# Side-chain swaps in a minibinder against a Vibrionaceae DUF2971 protein

The target is a DUF2971 domain-containing protein from Vibrionaceae.

Target sequence: MGRKIYKYLGPDILPLAFNEKGSVSIKFSLPKDYNDPFELFLSIDPSQTKPELLAFYRDIVQEIPQHPTTCFSKSPIVTPMWAHYASNLTGFVLEFDEELLMNFVNGSYVTDVKYLNETSSEVREQLERAYYVGKPRHAMWLNQAAGHIAYFSKHICWSYEEERRLVINSADLDKLDLNMLLRVPSECVTAVIAGARVSEDNFQRSVGIADSIRCKHYGLFIGKSYKQPFLKDLSGASYVFRENCIVSTESYCGHCKEPVEDSINDLCAWCAIDDIHIKDAMARNPLRMMHEIGRLDQYIERFNSIGKK

Starting binder: SEVEDEVALLGFMVFSFSVEIQQREEALANSGGLSEEEKKAEEAVIEEMKSAKKEAEERLAVAERELEEEEEAAS

Predicted starting complex, target first:
């Protein structure tokens, strides 16, 4: 299902990720270091929980399991992700083959983030069992359930990220690396995608990286009429993201090569504008008329005021 | 679905318990400063975690079969 997953990177990170021949580095973080303010309290509704249960829950979850985690998206065309994690389209996205990556990090766990608009009720029975029975196993289950919510749940306002998270055993990290980096074979990267606002120098660097590791290269483009970002390869061929895949398209504008949704049309909406349309628009624009009348009225008022006095 | 949510929770629990058990066993094997009481207490914690993991594995197998049945019915 999720055979390709995508990592958004700032422009300065790409060369660092490929600084060792034959590998790519992936940065991991612990859950306590995430920006999401709900990390400790996502699993419980305090307004519907007795104070003694709430206090117990908080004591259990203050030490949820801390496993290194890294975040991917299922899509390389998420504009807010490009803004937040790729330095406003100046950075890059790496396409990973999830199966190859998972084979390299044996014993890891990957799944989709669930997006919630209200508190999950999943842990209520587990909380009551742990509190009232008091056996260590029930507290261990509660701790793990709270951990799962913290690792794989976010408020629905973040659903545009289409996030998929990889969690690994810390023993798999390079023990010399205080930045929690994991190096995997560069064969795990199947494409490099340069942002729409990438500098020429960084674009050429990304082409060189893609060539050296024998993967695909695309540039991201923001369309004027196509409603989603789209991609072009180095030959200028256009691609779209559809059904979890980057796929070529035969339906694109004959002039600007932007994808079109209707294969019957030869040109996109903007390229189809001709001189007749422009002249008609100018003739109909009431703001042009208002502008001319306003200047005339201003001139008349100015003339009348000056000429009398 | 509810079944997909259960599979995700149980899958994580199996992973997380496995990592924690491994870490605790390694720490115990490398500890030279623990008393016999401390070692027995840690061994008891590890055994409780193994029991919790086994329960999660059993429930995961059931949930996975239910998910397969759901998907076959939808196809």
């Amino acid at each position: 299902m999720g055979r390709k997953i995508y990592k958004y990177l700032g422009p300065d990170i790409l060369p660092l990720a490929f600084n060792e021949k034959g590998s790519v580095s992936i940065k991991f973080s612990l859950p306590k270091d995430y920006n999401d303010p709900f990390e400790l309290f996502l699993s419980i509704d305090p307004s519907q929980t007795k104070p003694e249960l709430l206090a117990f829950y908080r004591d259990i979850v203050q030490e949820i399991p801390q496993h290194p985690t890294t975040c991917f998206s299922k899509s390389p065309i998420v504009t807010p992700m490009w803004a937040h994690y790729a330095s406003n389209l100046t950075g890059f996205v790496l396409e990973f083959d999830e199966e190859l990556l998972m084979n390299f990090v044996n014993g890891s766990y990957v799944t989709d983030v669930k997006y919630l608009n209200e508190t999950s009720s999943e842990v209520r029975e587990q909380l009551e069992r742990a509190y009232y029975v008091g056996k260590p196993r029930h507290a261990m289950w509660l701790n793990q359930a709270a951990g799962h919510i913290a690792y794989f749940s976010k408020h629905i306002c973040w659903s545009y990220e289409e996030e998929r998270r990889l969690v690994i055993n810390s023993a798999d990290l390079d023990k010399l690396d205080l930045n929690m980096l994991l190096r995997v074979p560069s064969e795990c990267v199947t494409a490099v995608i340069a942002g729409a606002r990438v500098s020429e120098d960084n674009f050429q660097r990304s082409v060189g990286i893609a060539d050296s590791i024998r993967c695909k290269h695309y540039g991201l483009f923001i369309g004027k009429s196509y409603k989603q970002p789209f991609l072009k390869d180095l030959s200028g061929a256009s691609y779209v993201f559809r059904e979890n895949c980057i796929v070529s398209t035969e339906s694109y504008c004959g002039h600007c090569k932007e994808p079109v949704e209707d294969s019957i049309n030869d040109l996109c909406a903007w390229c189809a504008i001709d001189d007749i349309h422009i002249k008609d628009a100018m003739a109909r624009n009431p703001l042009r008329m208002m502008h001319e009348i306003g200047r005339l009225d201003q001139y008349i008022e100015r003339f009348n005021s000056i000429g009398k006095k | 679905s509810e079944v997909e949510d259960e599979v995700a929770l149980l899958g994580f629990m199996v992973f997380s318990f496995s990592v924690e058990i491994q870490q605790r066993e390694e720490a115990l094997a490398n500890s030279g400063g623990l008393s016999e009481e401390e070692k027995k207490a840690e061994e008891a914690v590890i055994e409780e975690m193994k029991s919790a993991k086994k329960e999660a594995e059993e429930r995961l197998a059931v949930a996975e079969r239910e998910l397969e049945e759901e998907e076959e019915a939808a196809s």

All structures and effects on binding described here come from computational prediction, with none measured in a laboratory.

## The middle of helix 1 and its surroundings

The first design makes the binder swap F12→W, and computed binding goes up. F12 already sits against the target's Y109, G147, H148, Y151 and F152. Tryptophan keeps these neighbors, reaches H67 and V167, and hydrogen-bonds to Q144, including its backbone. The indole probably fills the pocket better while offering an NH that phenylalanine lacks. This design becomes the reference, which subsequent designs build on and are compared with.

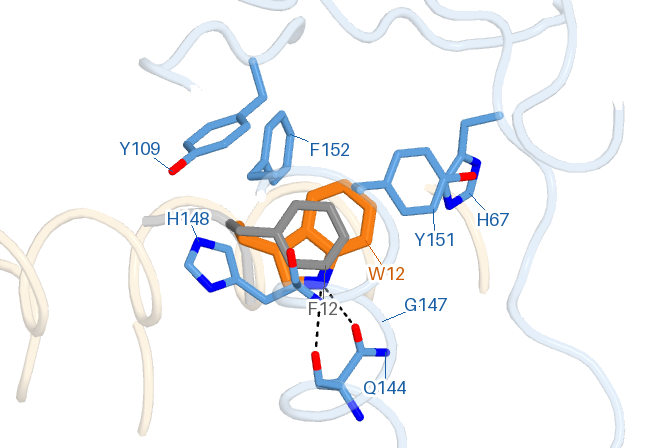
F12→W, with the old side chain gray, the new one orange, and target residues including Y109, Q144, H148 and F152 blue. Throughout, dashed lines are the polar contacts of just the one model drawn; some don't hold up in repeat predictions, and the text doesn't count them.

Combining F17→I on helix 1 with S51→E and R59→Q on helix 2 is expected to reduce affinity sharply. F17 lies against the target's M140 and Q144, whereas isoleucine only grazes Q144. E51 loses serine's hydrogen bond to target R137, and Q59 retains little of arginine's contact with target W141. The binder's E48 and A52 also lose packing, so the damage cannot be assigned to one swap.

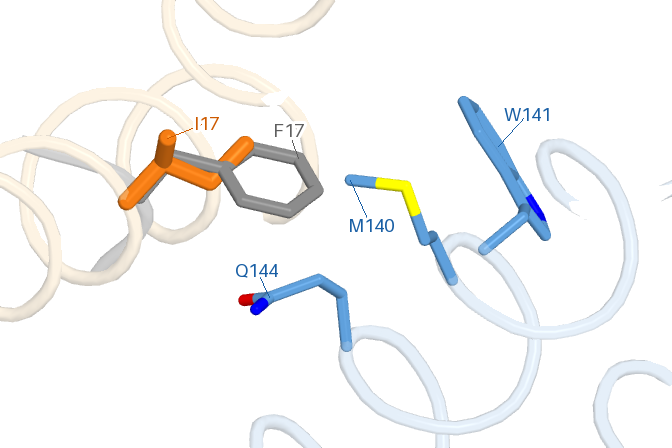
F17→I beside target M140, W141 and Q144.

With A8→Y, W12→L and F17→L together, the design ranks far lower. The binder cannot be placed reliably on the target, so there are no new contacts to interpret. Removing aromatic rings at 12 and 17 or crowding position 8 could each contribute.

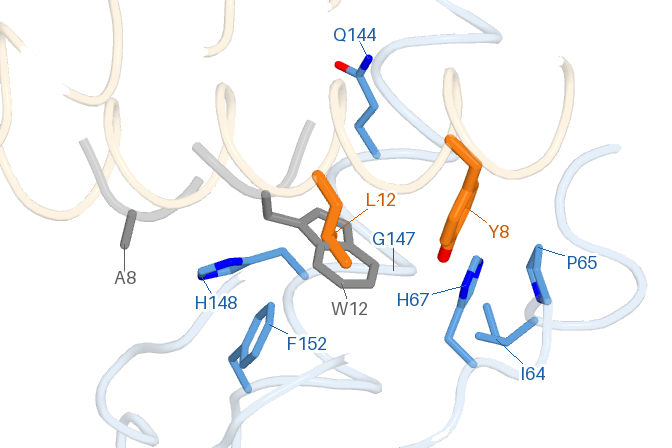
W12→L and A8→Y, with target residues including H67, Q144, H148 and F152.

A8→S alone leaves computed binding about level. The backbone hydrogen bond to target Y109 survives, and serine adds hydrogen bonds to target T111 and H148. These may only repay the cost of taking the hydroxyl out of water. The reference keeps alanine.

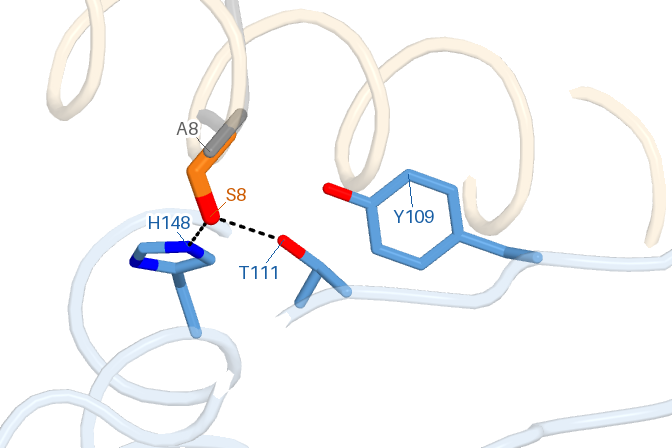
A8→S near target Y109, T111 and H148.

## Polar and nonpolar contacts along both helices

The charge reversal E48→K on helix 2 is computed to be strongly unfavorable. Glutamate forms a salt bridge with target R137 and rests against P136 and M140. Lysine finds no lasting contact, and the binder's M49 and S51 lose their hold on M140 and R137, respectively. Repulsion between lysine and arginine is a likely cause.

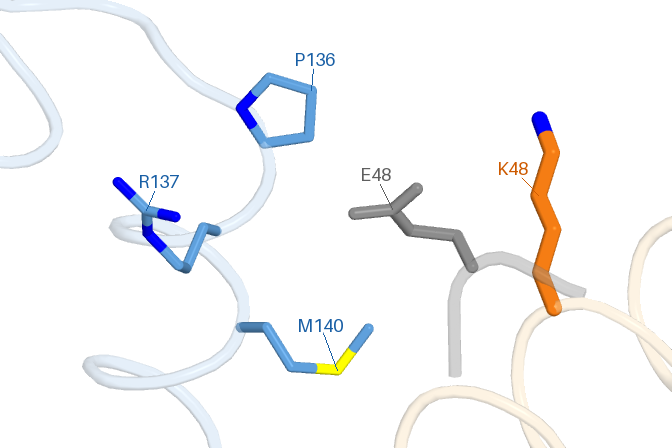
E48→K with target P136, R137 and M140.

Back on helix 1, S16→N underperforms in silico. Asparagine preserves serine's hydrogen bond to target Q144 and adds one to target H67. However, the binder's W12 loses its H67 contact and a hydrogen bond to Q144. The larger residue may crowd this spot, though those losses alone need not explain the result.

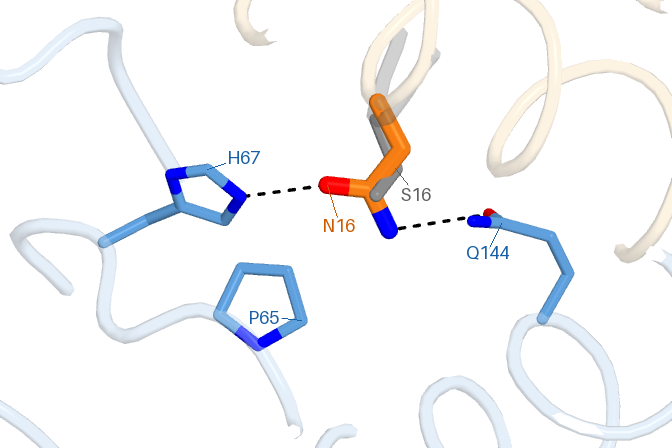
S16→N among target P65, H67 and Q144.

After L9→N, computed binding goes down. Leucine touches the target's E122, A145 and H148, while asparagine offers only a hydrogen bond to E122. Nonpolar cover over A145 and H148 seems to be worth more than that bond.

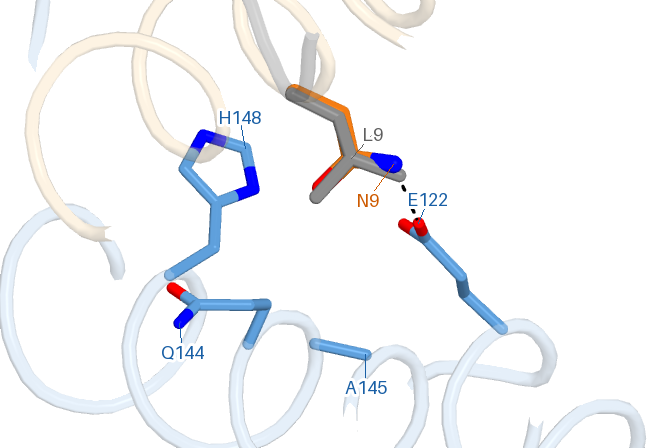
L9→N alongside target E122, Q144, A145 and H148.

## Helix 2 and the pocket around binder position 15

The design carrying A52→W ranks lower. Alanine sits against target R137, but tryptophan lies on M140 instead. The binder's E48 loses its salt bridge and its M140 contact, and its R59 ends up near the like-charged R137. The ring appears too bulky to preserve the local charge pairing.

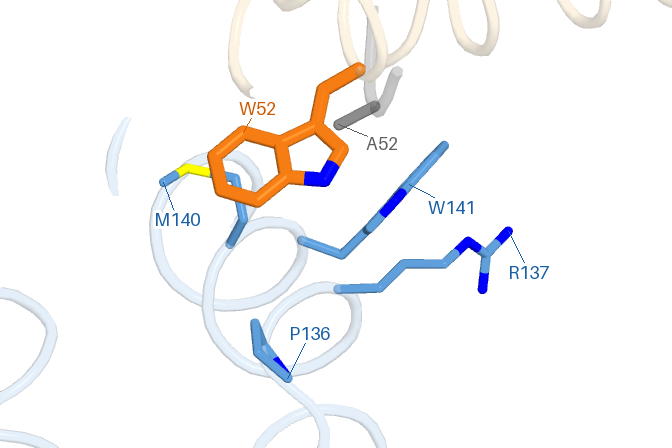
A52→W near target P136, R137, M140 and W141.

Together, F15→W, A52→L and E55→L are expected to enhance affinity. On helix 1, W15 keeps phenylalanine's contacts with target H67, S108, Y109, V167 and I168, adds N169, and hydrogen-bonds to the backbone of G107. On helix 2, L52 extends beyond target R137 to M140 and W141, and the E48 salt bridge survives, as it does not with W52. L55 stays on W141 but gives up glutamate's salt bridge to R137.

Elsewhere, binder F17 reaches W141 and binder Q23 hydrogen-bonds to target S170. W12 trades its H67 contact and a Q144 hydrogen bond for a backbone hydrogen bond to Y109. Better filling of both patches is a plausible explanation, but no swap is isolated. All three join W12 in the new reference.

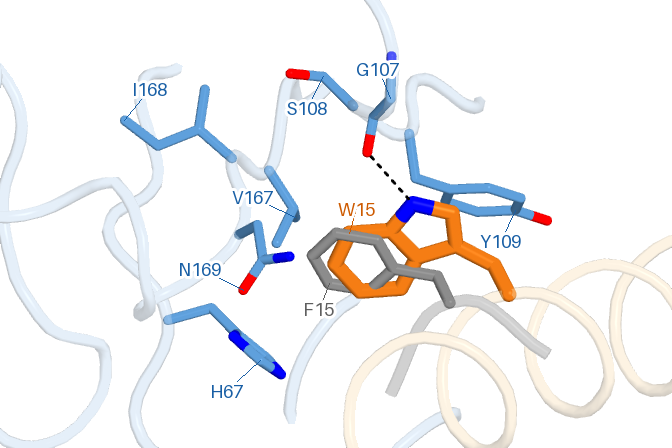
F15→W with target residues including H67, G107, Y109, V167 and N169.

R59→D is computed to be unfavorable. Arginine now only brushes target W141, and aspartate has no stable target contact. The binder's L55 also comes off W141, which suggests that the long side chain helps support the neighboring packing.

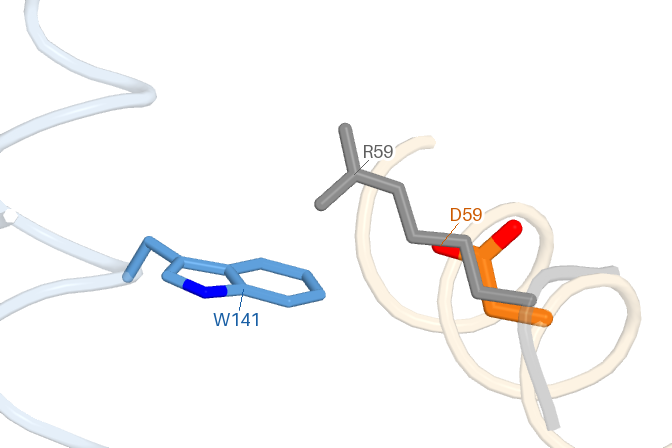
R59→D and target W141.

When E48→K is applied to this reference, computed binding goes down, though less steeply than before. Lysine manages to lie against target P136 and M140, but glutamate's salt bridge to R137 is gone. A penalty in both backgrounds argues that this charge pair matters.

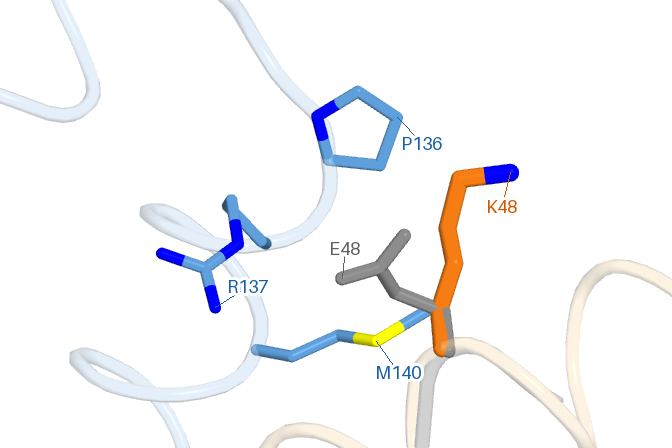
E48→K beside target P136, R137 and M140.

## The rim of the interface

A8→S, repeated in this background, ranks about the same. Alanine's backbone hydrogen bond to target Y109 gives way to hydrogen bonding with target H148. Either small residue seems to fit, and A8 stays.

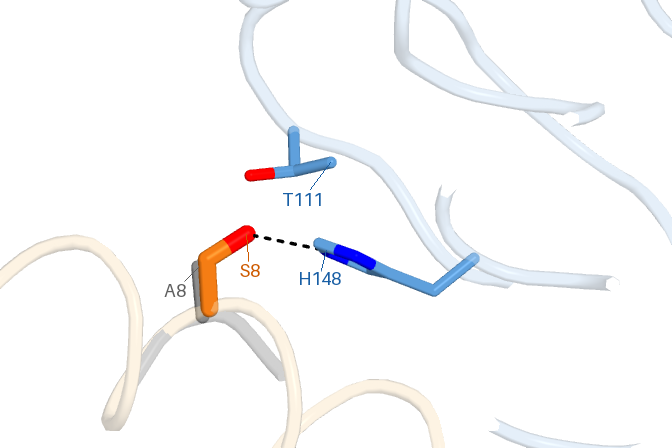
A8→S next to target T111 and H148.

The combination of L10→Y, E20→Q and V45→Y is roughly neutral in silico. Y10 touches target W141 as leucine does. Q20 and Y45 firm up glancing contacts with target P65 and M140, respectively, and binder R59 settles onto W141. The extra contact brings no clear predicted gain, and these swaps are not carried forward.

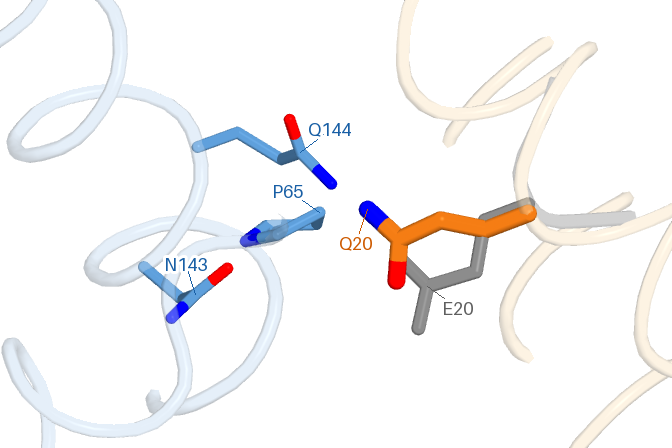
E20→Q with target P65, N143 and Q144.

E4→K, near the start of helix 1, is expected to leave affinity essentially unchanged. Neither side chain engages the target consistently, which probably explains why this charge reversal is tolerated. The reference retains E4.

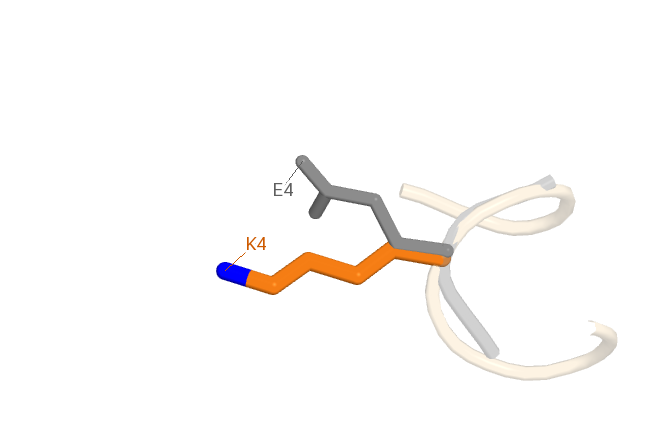
E4→K, with no target residue close enough to draw.

## The C-terminal half of helix 1

With W15→I, V19→T and Q22→M, computed binding goes down steeply. Of tryptophan's broad pocket, isoleucine reaches only target Y109 and N169, and the G107 hydrogen bond disappears. Position 19 shifts from target H67 and N169 to S170, while position 22 remains marginal. W12's backbone bond to Y109 and L55's contact with W141 are also lost. Removing the indole is the obvious suspect, although the other swaps may share responsibility.

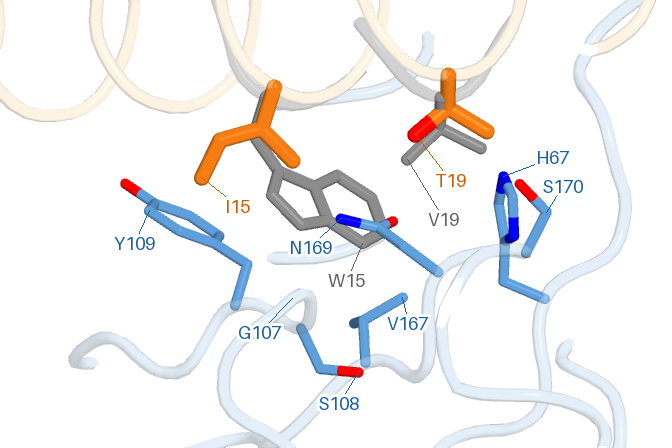
W15→I and V19→T, with target residues including H67, G107, Y109, N169 and S170.

The single swap F17→K ranks far lower. Phenylalanine spans the target's M140, W141 and Q144, whereas lysine keeps only Q144. The binder's W12, M13 and E48 lose some packing too. A flexible, charged side chain is probably a poor substitute for a ring on this largely nonpolar patch.

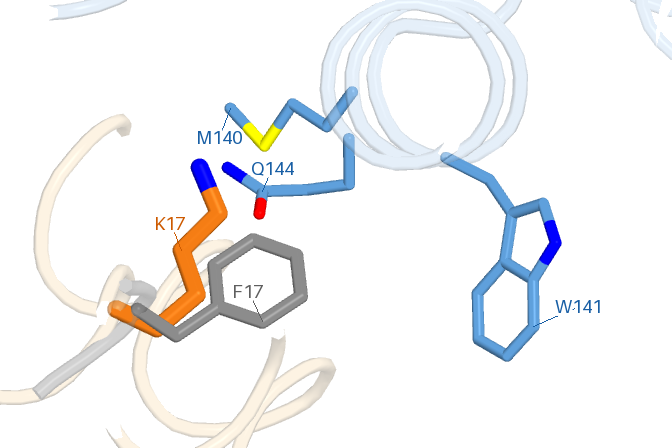
F17→K against target M140, W141 and Q144.

## The interface as a whole

The best design carries F12→W, F15→W, A52→L and E55→L. It ranks far higher than the start, and its interface is predicted with confidence.

Final binder: SEVEDEVALLGWMVWSFSVEIQQREEALANSGGLSEEEKKAEEAVIEEMKSLKKLAEERLAVAERELEEEEEAAS

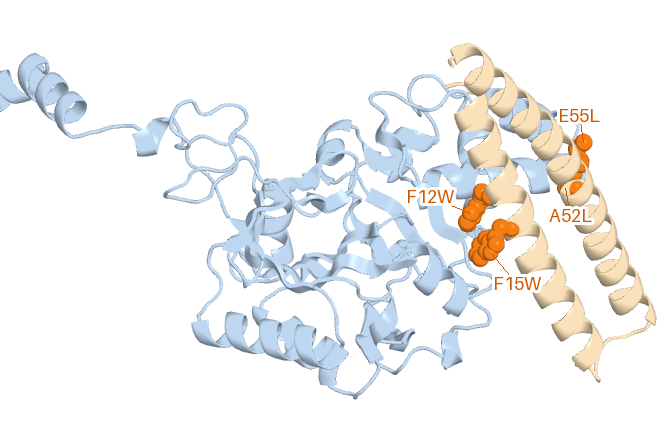
The final complex, with the target pale blue, the binder pale orange, and side chains that differ from the start as orange spheres.

On helix 1, the predictions favor tryptophans at binder positions 12 and 15, where they combine broad packing with hydrogen bonds to the target backbone at Q144 and G107. Only the W12 gain is shown in isolation. They also favor nonpolar L9, small S16, and aromatic F17 over target M140 and W141.

On helix 2, they favor acidic E48 opposite target R137 and arginine over aspartate at 59. Leucines at 52 and 55 suit the W141 patch, at least alongside W15.

Binder positions 4, 8, 10, 20 and 45 tolerate some change without clear benefit. The predictions argue against lysine at 17 or 48, asparagine at 9 or 16, tryptophan at 52, and combinations that replace the helix 1 aromatics with smaller aliphatic residues.